Interface mutations in a minibinder against peptide-methionine (S)-S-oxide reductase

The binder covers a patch of aromatic side chains, flanked by arginines and a lysine, on peptide-methionine (S)-S-oxide reductase from Flavobacteriaceae. It is 79 residues long and meets this surface mainly through its second and third helices. All structures and effects on binding described here are computed predictions, not measurements.

Target sequence: MSTLLKFGFGGGCHWCTEAVFKQLKGVYKVLQGYIASTSPFSNFSEAVIVCFNPSEISLKDLIMVHLNTHASTKDHSFRDKYRSAVYYYSLNDKPYIKRLLEDLKREDNKAYITKILKLESFKESRESIRDYYTKHPNAPFCNRYILPKFKILKNNYSSLTFKGFDLENDI

Starting binder sequence: MEKLRRILEEIKEIVAILLERYPDNKGIVDFAKELDWFFSDTLRAIEEGEDEQIVAEDTSMALGELAEILEEVEAYEAQ

Here is the predicted structure of the unmutated complex.
Amino acid sequence: MSTLLKFGFGGGCHWCTEAVFKQLKGVYKVLQGYIASTSPFSNFSEAVIVCFNPSEISLKDLIMVHLNTHASTKDHSFRDKYRSAVYYYSLNDKPYIKRLLEDLKREDNKAYITKILKLESFKESRESIRDYYTKHPNAPFCNRYILPKFKILKNNYSSLTFKGFDLENDI
Amino acid sequence: MEKLRRILEEIKEIVAILLERYPDNKGIVDFAKELDWFFSDTLRAIEEGEDEQIVAEDTSMALGELAEILEEVEAYEAQ
Repeated sequence: MSTLLKFGFGGGCHWCTEAVFKQLKGVYKVLQGYIASTSPFSNFSEAVIVCFNPSEISLKDLIMVHLNTHASTKDHSFRDKYRSAVYYYSLNDKPYIKRLLEDLKREDNKAYITKILKLESFKESRESIRDYYTKHPNAPFCNRYILPKFKILKNNYSSLTFKGFDLENDI
Repeated sequence: MEKLRRILEEIKEIVAILLERYPDNKGIVDFAKELDWFFSDTLRAIEEGEDEQIVAEDTSMALGELAEILEEVEAYEAQ
């Protein structure tokens, strides 16, 4: 039995984060909700939990896509209320995530502000707002905020998307 | 929680004004209707006993979306 891994991801609206991760091959489940960490990050912030098969997509690839589909280099803005983070369940994973993030900072030549935080608590979104892109693909929010991210996936990460993903004509 | 409910109700009133004032601007209208749905859903969540921290996060999202609509109104008025 293939072992699935789970990690949390925060940064930007969880409607967007959910939509992006659902397009990636090897991602089997995306739970939309809110994550709280330990002090001083103990308040809930919009996030998703991603369940994936590491033989089909690596944690590094997931972090890379996330960093490049949200505002991961800005520290001050009016819209900067979304906490940019990768959340781990096991402390044993923290050094590994740190190394991956350091590699991506160097490879991308970007000052990512994304934090590495413990996943202390998760609260799943109420049903009415889950899976927003799937339920409302033509909604103004999706056109304004999600489709540009799908364009990034198509242009830069198409090898990581599921078979049949095509942003230019149908997303 | 009562402050959050009042904020959401005030957003609803502003959205109604935007729909009345800019009926010919499809971008404003469509976005305002989506926001109306979202704050109505958030008000329902309050009635169903949703956690105050979660309501605060959703209210903050609703305020952010209102700010986006108002920027669109400013751009439209500048034409």

Helix 2 of the binder runs past target Pro140, Tyr132, Trp15 and Arg126, while helix 3 reaches from target Phe44 and Tyr34 to Arg144. Mutations always refer to the binder. Each variant is made from the baseline, the best design up to that point, and is compared with it.

1. F31Y + E57I changes binder Phe31, which rests on target Pro140 and Arg144, and binder Glu57, which lies against target Tyr34 near Glu46. In the prediction, the pair seems to help binding, and it becomes part of the baseline. Tyr31 keeps the same partners, while Ile57 meets target Tyr34, Phe44 and Glu46. Trading charge repulsion for nonpolar contact is a plausible reason, although neither mutation is tested alone.

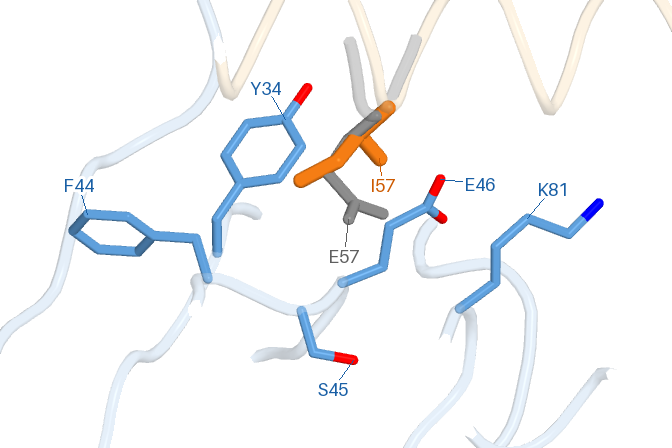
E57I is shown with the old side chain in gray, the new one in orange, and target Tyr34, Phe44 and Glu46 in blue. In every panel, a dashed line is a polar contact in that particular model; the discussion ignores those that don't recur across predictions.

2. F38W + E68Y replaces binder Phe38, which touches target Trp15 and Ile129, and binder Glu68, which forms a salt bridge with target Arg144. Following these mutations, the binder is predicted to bind far more weakly. No reliable bound structure emerges. The larger indole may crowd target Trp15, but Tyr68 could also contribute.

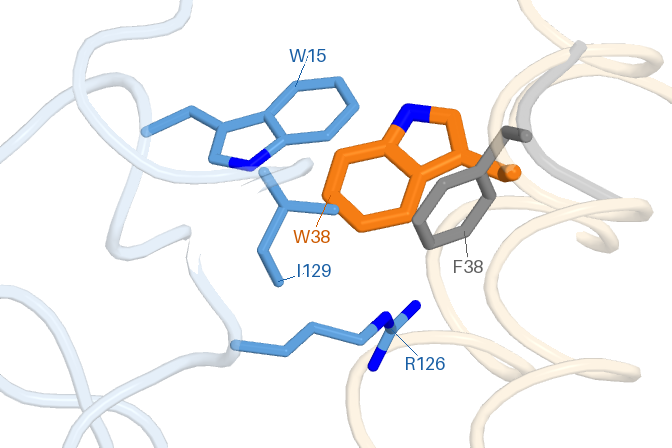
F38W, laid onto the baseline's pose, is shown with target Trp15, Arg126 and Ile129.

3. D51E + Q53I alters the binder's loop residue Asp51, paired with target Lys123, and its Gln53, hydrogen-bonded to the backbone of target Phe44. The binder bearing both is predicted to perform like the baseline, which stays in place. Glu51 preserves the salt bridge, whereas Ile53 only grazes target Phe44, suggesting that the backbone hydrogen bond is dispensable.

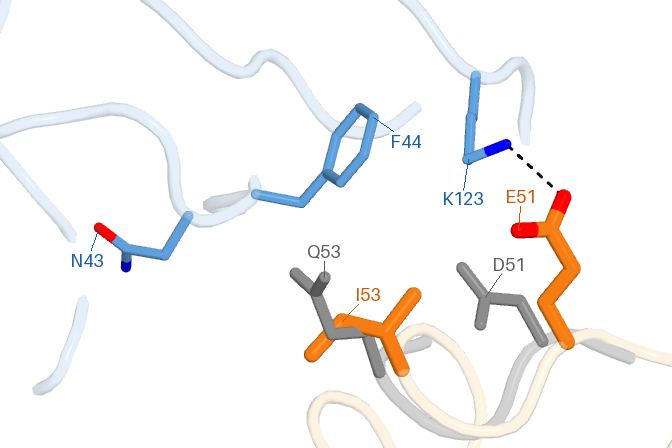
D51E + Q53I is shown beside target Asn43, Phe44 and Lys123.

4. S60Q + E68M changes binder Ser60, which scarcely reaches target Lys81, and binder Glu68, the partner of target Arg144. The pair seems not to matter for computed binding and is not kept. Gln60 now lies against target Lys81, and Met68 against target Arg79 and Arg144. This packing may offset the lost salt bridge, or the bridge may contribute little.

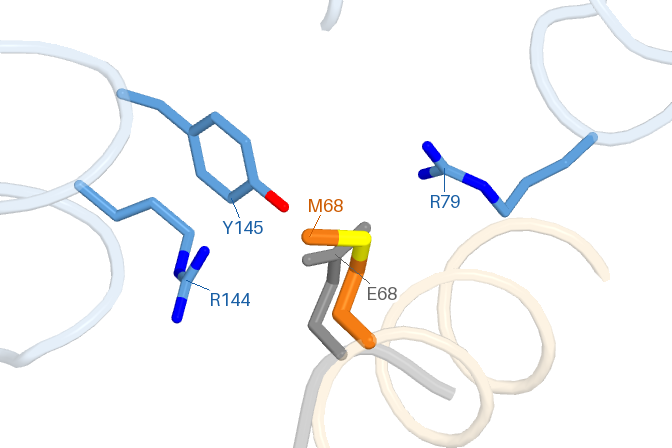
E68M is shown with target Arg79, Arg144 and Tyr145.

5. W37S + D58L replaces binder Trp37, which sits on target Trp15 and Tyr132, and binder Asp58, which hydrogen-bonds to target Tyr34 and pairs with target Arg126. After this change, predicted binding is far weaker, and the binder cannot be placed with confidence. Losing the large ring, the polar bonds or both probably outweighs any relief from removing an acid near target Glu46.

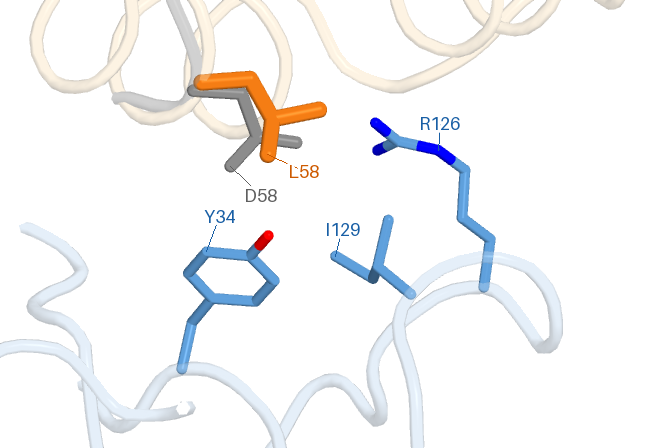
D58L, laid onto the baseline's pose, is shown with target Tyr34, Arg126 and Ile129.

6. Y31I + E68I substitutes binder Tyr31, against target Pro140 and Arg144, and binder Glu68, salt-bridged to that same arginine. The modelled variant matches the baseline without replacing it. Ile31 retains only target Pro140, and Ile68 just brushes target Arg144 and Tyr145. Neither the ring at 31 nor the charge at 68 appears essential.

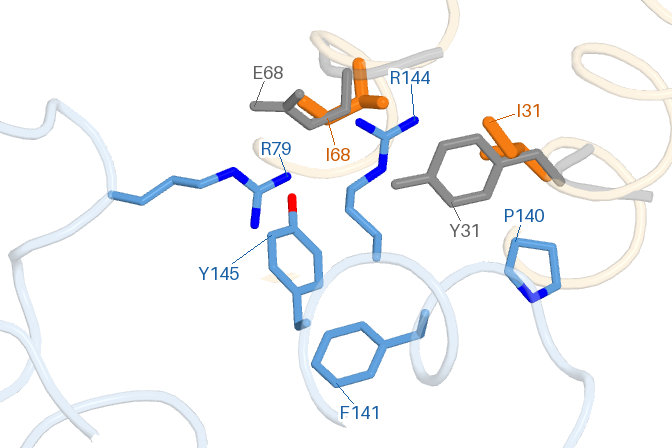
Y31I + E68I is shown near target Pro140, Phe141, Arg144 and Tyr145.

7. E34D + E50F shortens binder Glu34, which hydrogen-bonds to target Tyr132 and the Phe141 backbone while packing against both residues and Pro140. It also replaces binder Glu50, at the fringe of target Arg126. The pair seems to hurt predicted binding. Phe50 settles against that arginine, and Asp34 keeps the bond to target Tyr132 but loses Phe141. The shorter reach may be responsible, though Phe50 cannot be excluded.

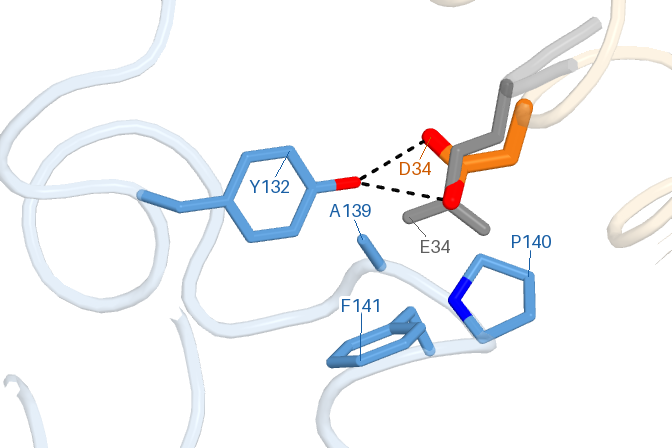
E34D is shown with target Tyr132, Ala139, Pro140 and Phe141.

8. D30Y + E34H changes binder Asp30, in marginal contact with target Pro140, and binder Glu34, which links target Tyr132 and Phe141. With these mutations, the binder is expected to bind more weakly. Tyr30 covers target Asn138, Ala139 and Pro140. His34 still bonds to target Tyr132 but turns toward His136 and Ala139, and the added packing apparently fails to replace the hold on target Phe141.

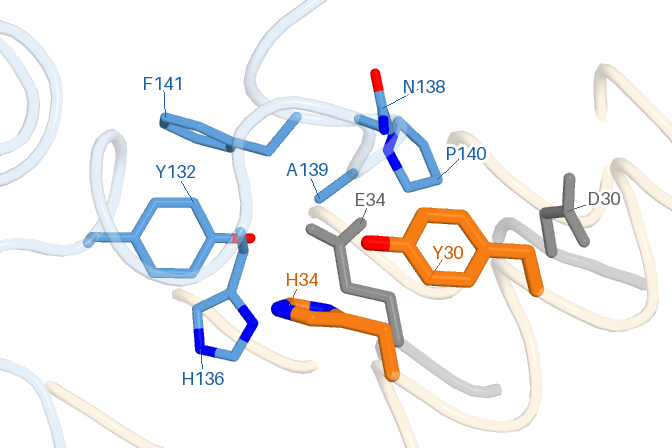
D30Y + E34H is shown with target Tyr132, His136, Asn138, Ala139 and Pro140.

9. E34N + I54Y again replaces binder Glu34, between target Tyr132 and Phe141, along with binder Ile54, nestled among target Tyr34, Phe44 and Lys123. The resulting binder falls far below the baseline in predicted binding and has no dependable placement on the target. Asparagine may be too short to make both hydrogen bonds, and tyrosine too bulky for the space at 54.

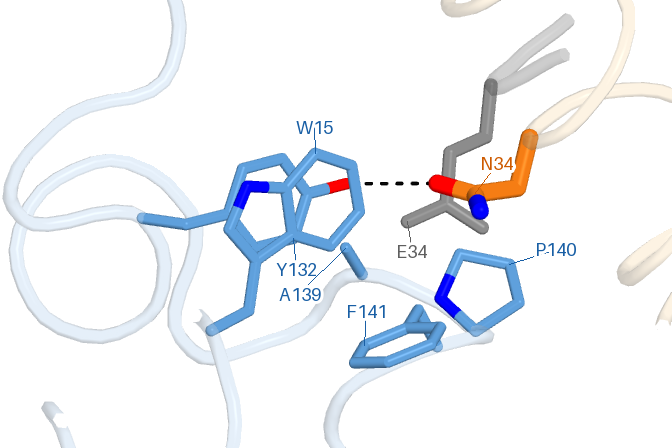
E34N is shown with target Trp15, Tyr132, Pro140 and Phe141.

10. E50K + I54K puts lysines in place of binder Glu50, which skims target Arg126, and binder Ile54, which touches target Tyr34, Phe44 and Lys123. The pair seems to hurt computed binding severely, leaving the bound arrangement uncertain. Added positive charge near two basic target residues is a likely cause, as is the loss of a compact nonpolar side chain.

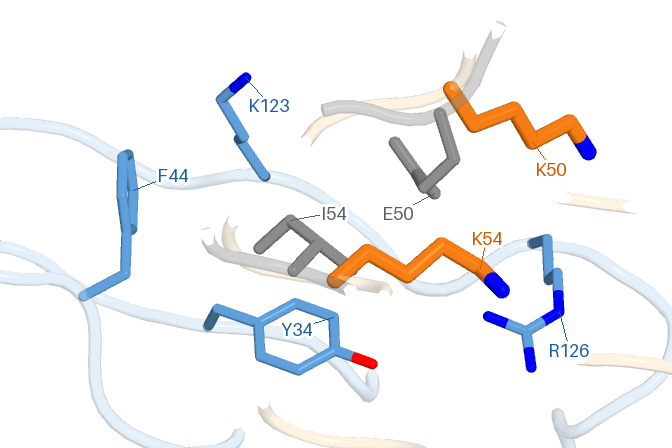
E50K + I54K, laid onto the baseline's pose, is shown with target Tyr34, Phe44, Lys123 and Arg126.

11. E34W + I57F enlarges binder Glu34, bonded to target Tyr132 and Phe141, and binder Ile57, against target Tyr34, Phe44 and Glu46. Following the change, modelled binding is much weaker. Trp34 reaches target Trp15 and keeps the Tyr132 bond but not the one to the Phe141 backbone, while Phe57 reaches target Lys81. Binder Thr42 also loses its bond to target Arg126, so the larger rings may shift the helices.

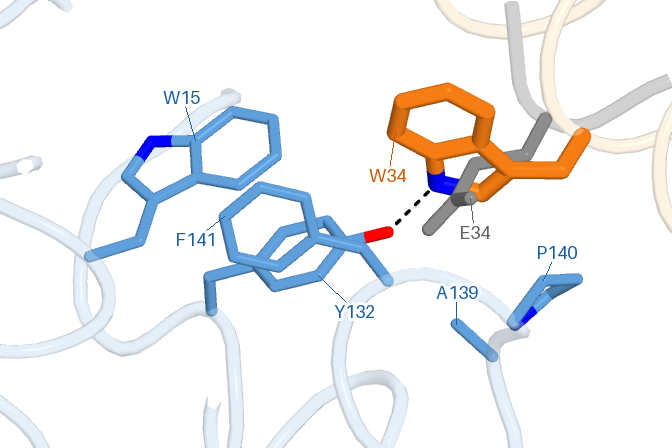
E34W is shown among target Trp15, Tyr132, Pro140 and Phe141.

12. W37Q + F38M removes the rings of binder Trp37 and Phe38, which share target Trp15 and touch target Tyr132 and Ile129, respectively. This variant is predicted to underperform the baseline by a wide margin. Met38 still meets target Trp15, but Gln37 finds no lasting partner. Loss of the tryptophan's broad surface is the likelier cause, though it is not isolated.

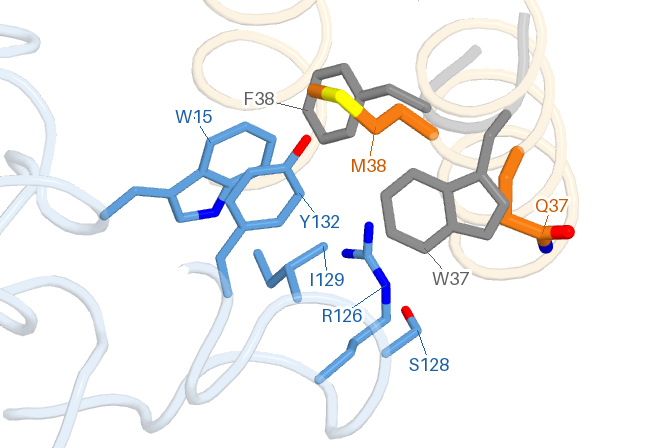
W37Q + F38M is shown with target Trp15, Ser128, Ile129 and Tyr132.

13. F38D + E65Q replaces binder Phe38, on target Trp15 and Ile129, and binder Glu65, on target Phe141 and Tyr145. The pair appears neutral for predicted binding and is not adopted. Asp38 and Gln65 make only glancing contact with target Trp15 and Phe141, respectively. The ring at 38 thus seems expendable, which points further to Trp37 in variant 12.

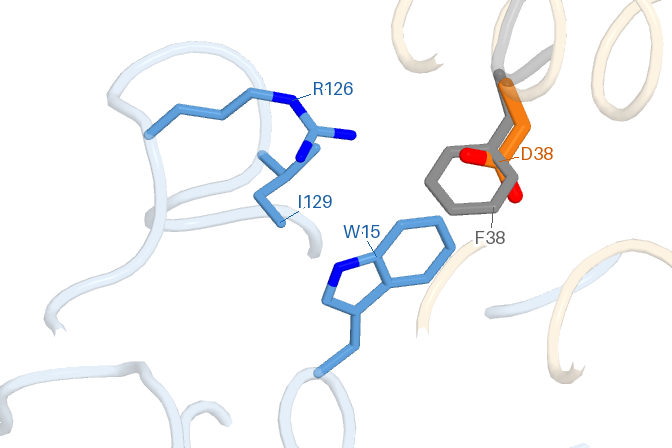
F38D is shown beside target Trp15, Arg126 and Ile129.

14. M61Q + E65D changes binder Met61, which contacts target Cys13, Trp15 and Phe141, and binder Glu65, next to target Phe141 and Tyr145. Afterward the binder is expected to bind about as strongly as before, so the baseline stands. Asp65 has no stable contact, while Gln61 hydrogen-bonds to target Tyr82, perhaps compensating for the lost methionine packing.

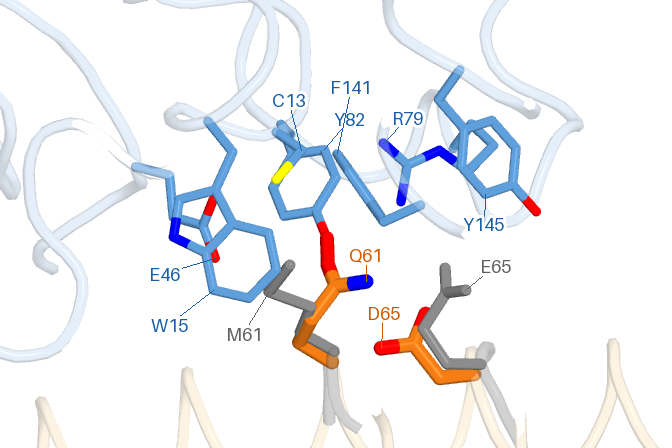
M61Q + E65D is shown with target Cys13, Trp15, Tyr82, Phe141 and Tyr145.

15. E65M + E72D replaces binder Glu65, against target Phe141 and Tyr145, and shortens binder Glu72, salt-bridged to target Arg144. The binder bearing both is predicted to outperform the baseline and takes its place. Asp72 keeps the bridge, and Met65 has no persistent target contact. Nearby, binder Tyr31 gains target Phe141, and binder Glu68 leaves target Arg144 for Tyr145. These small rearrangements do not clearly explain the gain.

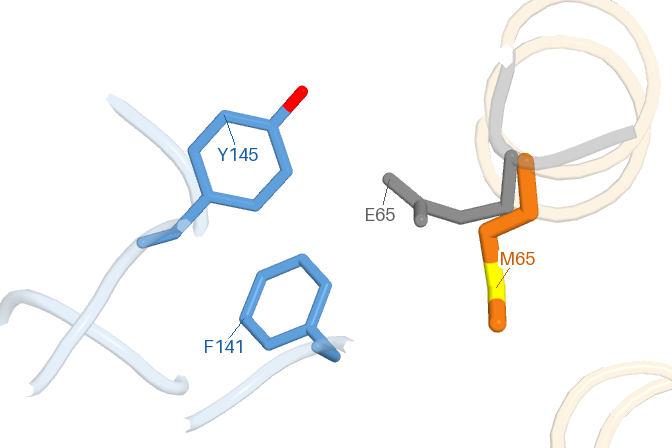
E65M is shown with target Phe141 and Tyr145.

16. E34D + E68D shortens binder Glu34, bonded to target Tyr132 and Phe141, and binder Glu68, now bonded to target Tyr145. The pair seems to leave computed binding about the same and is not retained. Asp34 keeps only faint contacts, but binder Asp68 and Glu71 both gain salt bridges to target Arg144. These may compensate, or aspartate at 34 may cost less than variant 7 suggests.

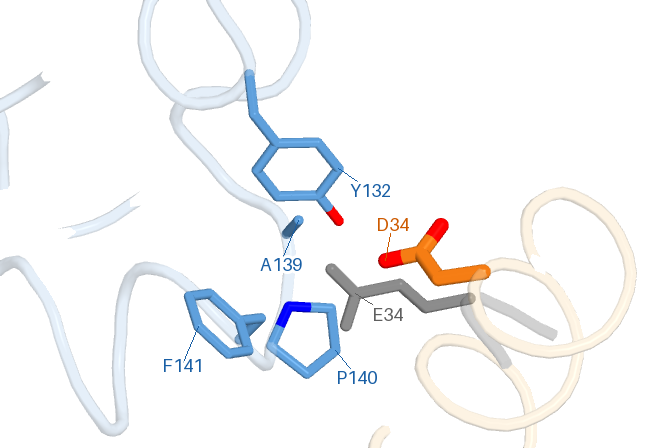
E34D is shown near target Tyr132, Ala139, Pro140 and Phe141.

17. Y31F + E68D removes the hydroxyl of binder Tyr31, which lies on target Pro140, Phe141 and Arg144, and shortens binder Glu68 at target Tyr145. Following these mutations, predicted binding is about as strong as before, and the baseline is unchanged. Phe31 keeps the same partners, and Asp68 preserves the hydrogen bond while also touching target Arg144. The hydroxyl probably adds little, which indirectly points to Ile57 in variant 1.

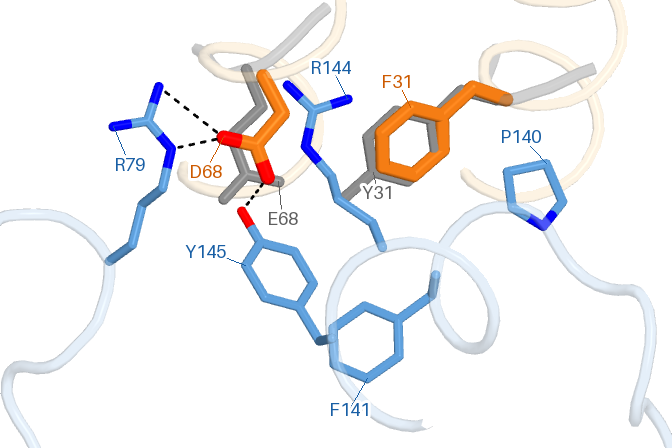
Y31F + E68D is shown with target Pro140, Phe141, Arg144 and Tyr145.

18. D41E + D51W changes binder Asp41, which pairs with target Arg126 and hydrogen-bonds to Ser128, and binder Asp51, paired with target Lys123. The modelled variant performs like the baseline and is not carried forward. Both salt bridges disappear, but Glu41 keeps the bond to target Ser128, and Trp51 leans on target Phe44 and Lys123. The new packing may balance the lost charge pairs.

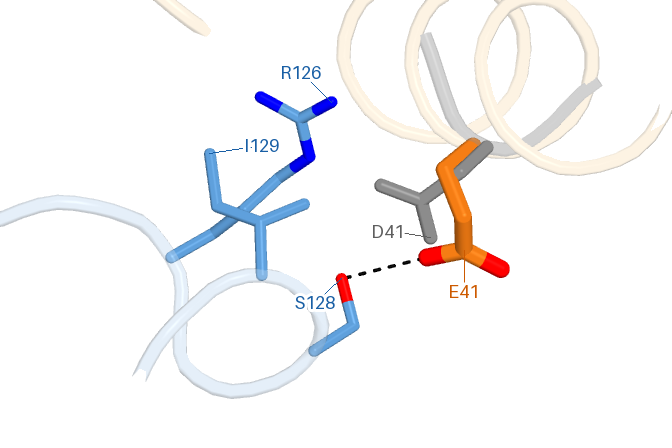
D41E is shown with target Arg126, Ser128 and Ile129.

The best design overall is variant 15, which carries F31Y + E57I + E65M + E72D. Its predicted binding is far better than that of the starting design, and its interface is modelled with confidence.

Final binder sequence: MEKLRRILEEIKEIVAILLERYPDNKGIVDYAKELDWFFSDTLRAIEEGEDEQIVAIDTSMALGMLAEILEDVEAYEAQ

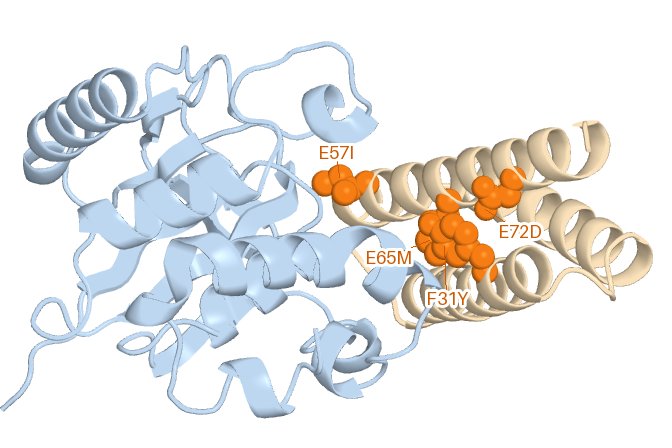
The whole final complex is shown with the target in pale blue, the binder in pale orange, and side chains that differ from the start as orange spheres.

Because the mutations come in pairs, the preferences of individual positions are inferred. On binder helix 2, the predictions favor tryptophan at 37, against target Ile129 and Tyr132, and glutamate at 34, long enough to bond to both target Tyr132 and the Phe141 backbone. On helix 3, they favor compact nonpolar side chains such as isoleucine at 54 and 57, over target Tyr34 and Phe44. Aspartate at 58, linking target Tyr34 and Arg126, is probably worth keeping, and methionine at 65 together with aspartate at 72 is favored for reasons that remain unclear.

Binder positions 31, 51, 53, 60, 61 and 68 accept quite different side chains, and position 38 can do without its ring. The predictions argue against removing Trp37, placing lysine or tyrosine at 54, and exchanging Glu34 for histidine, asparagine or tryptophan. They also suggest avoiding an acid at 57, beside target Glu46, and positive charge facing target Lys123 and Arg126.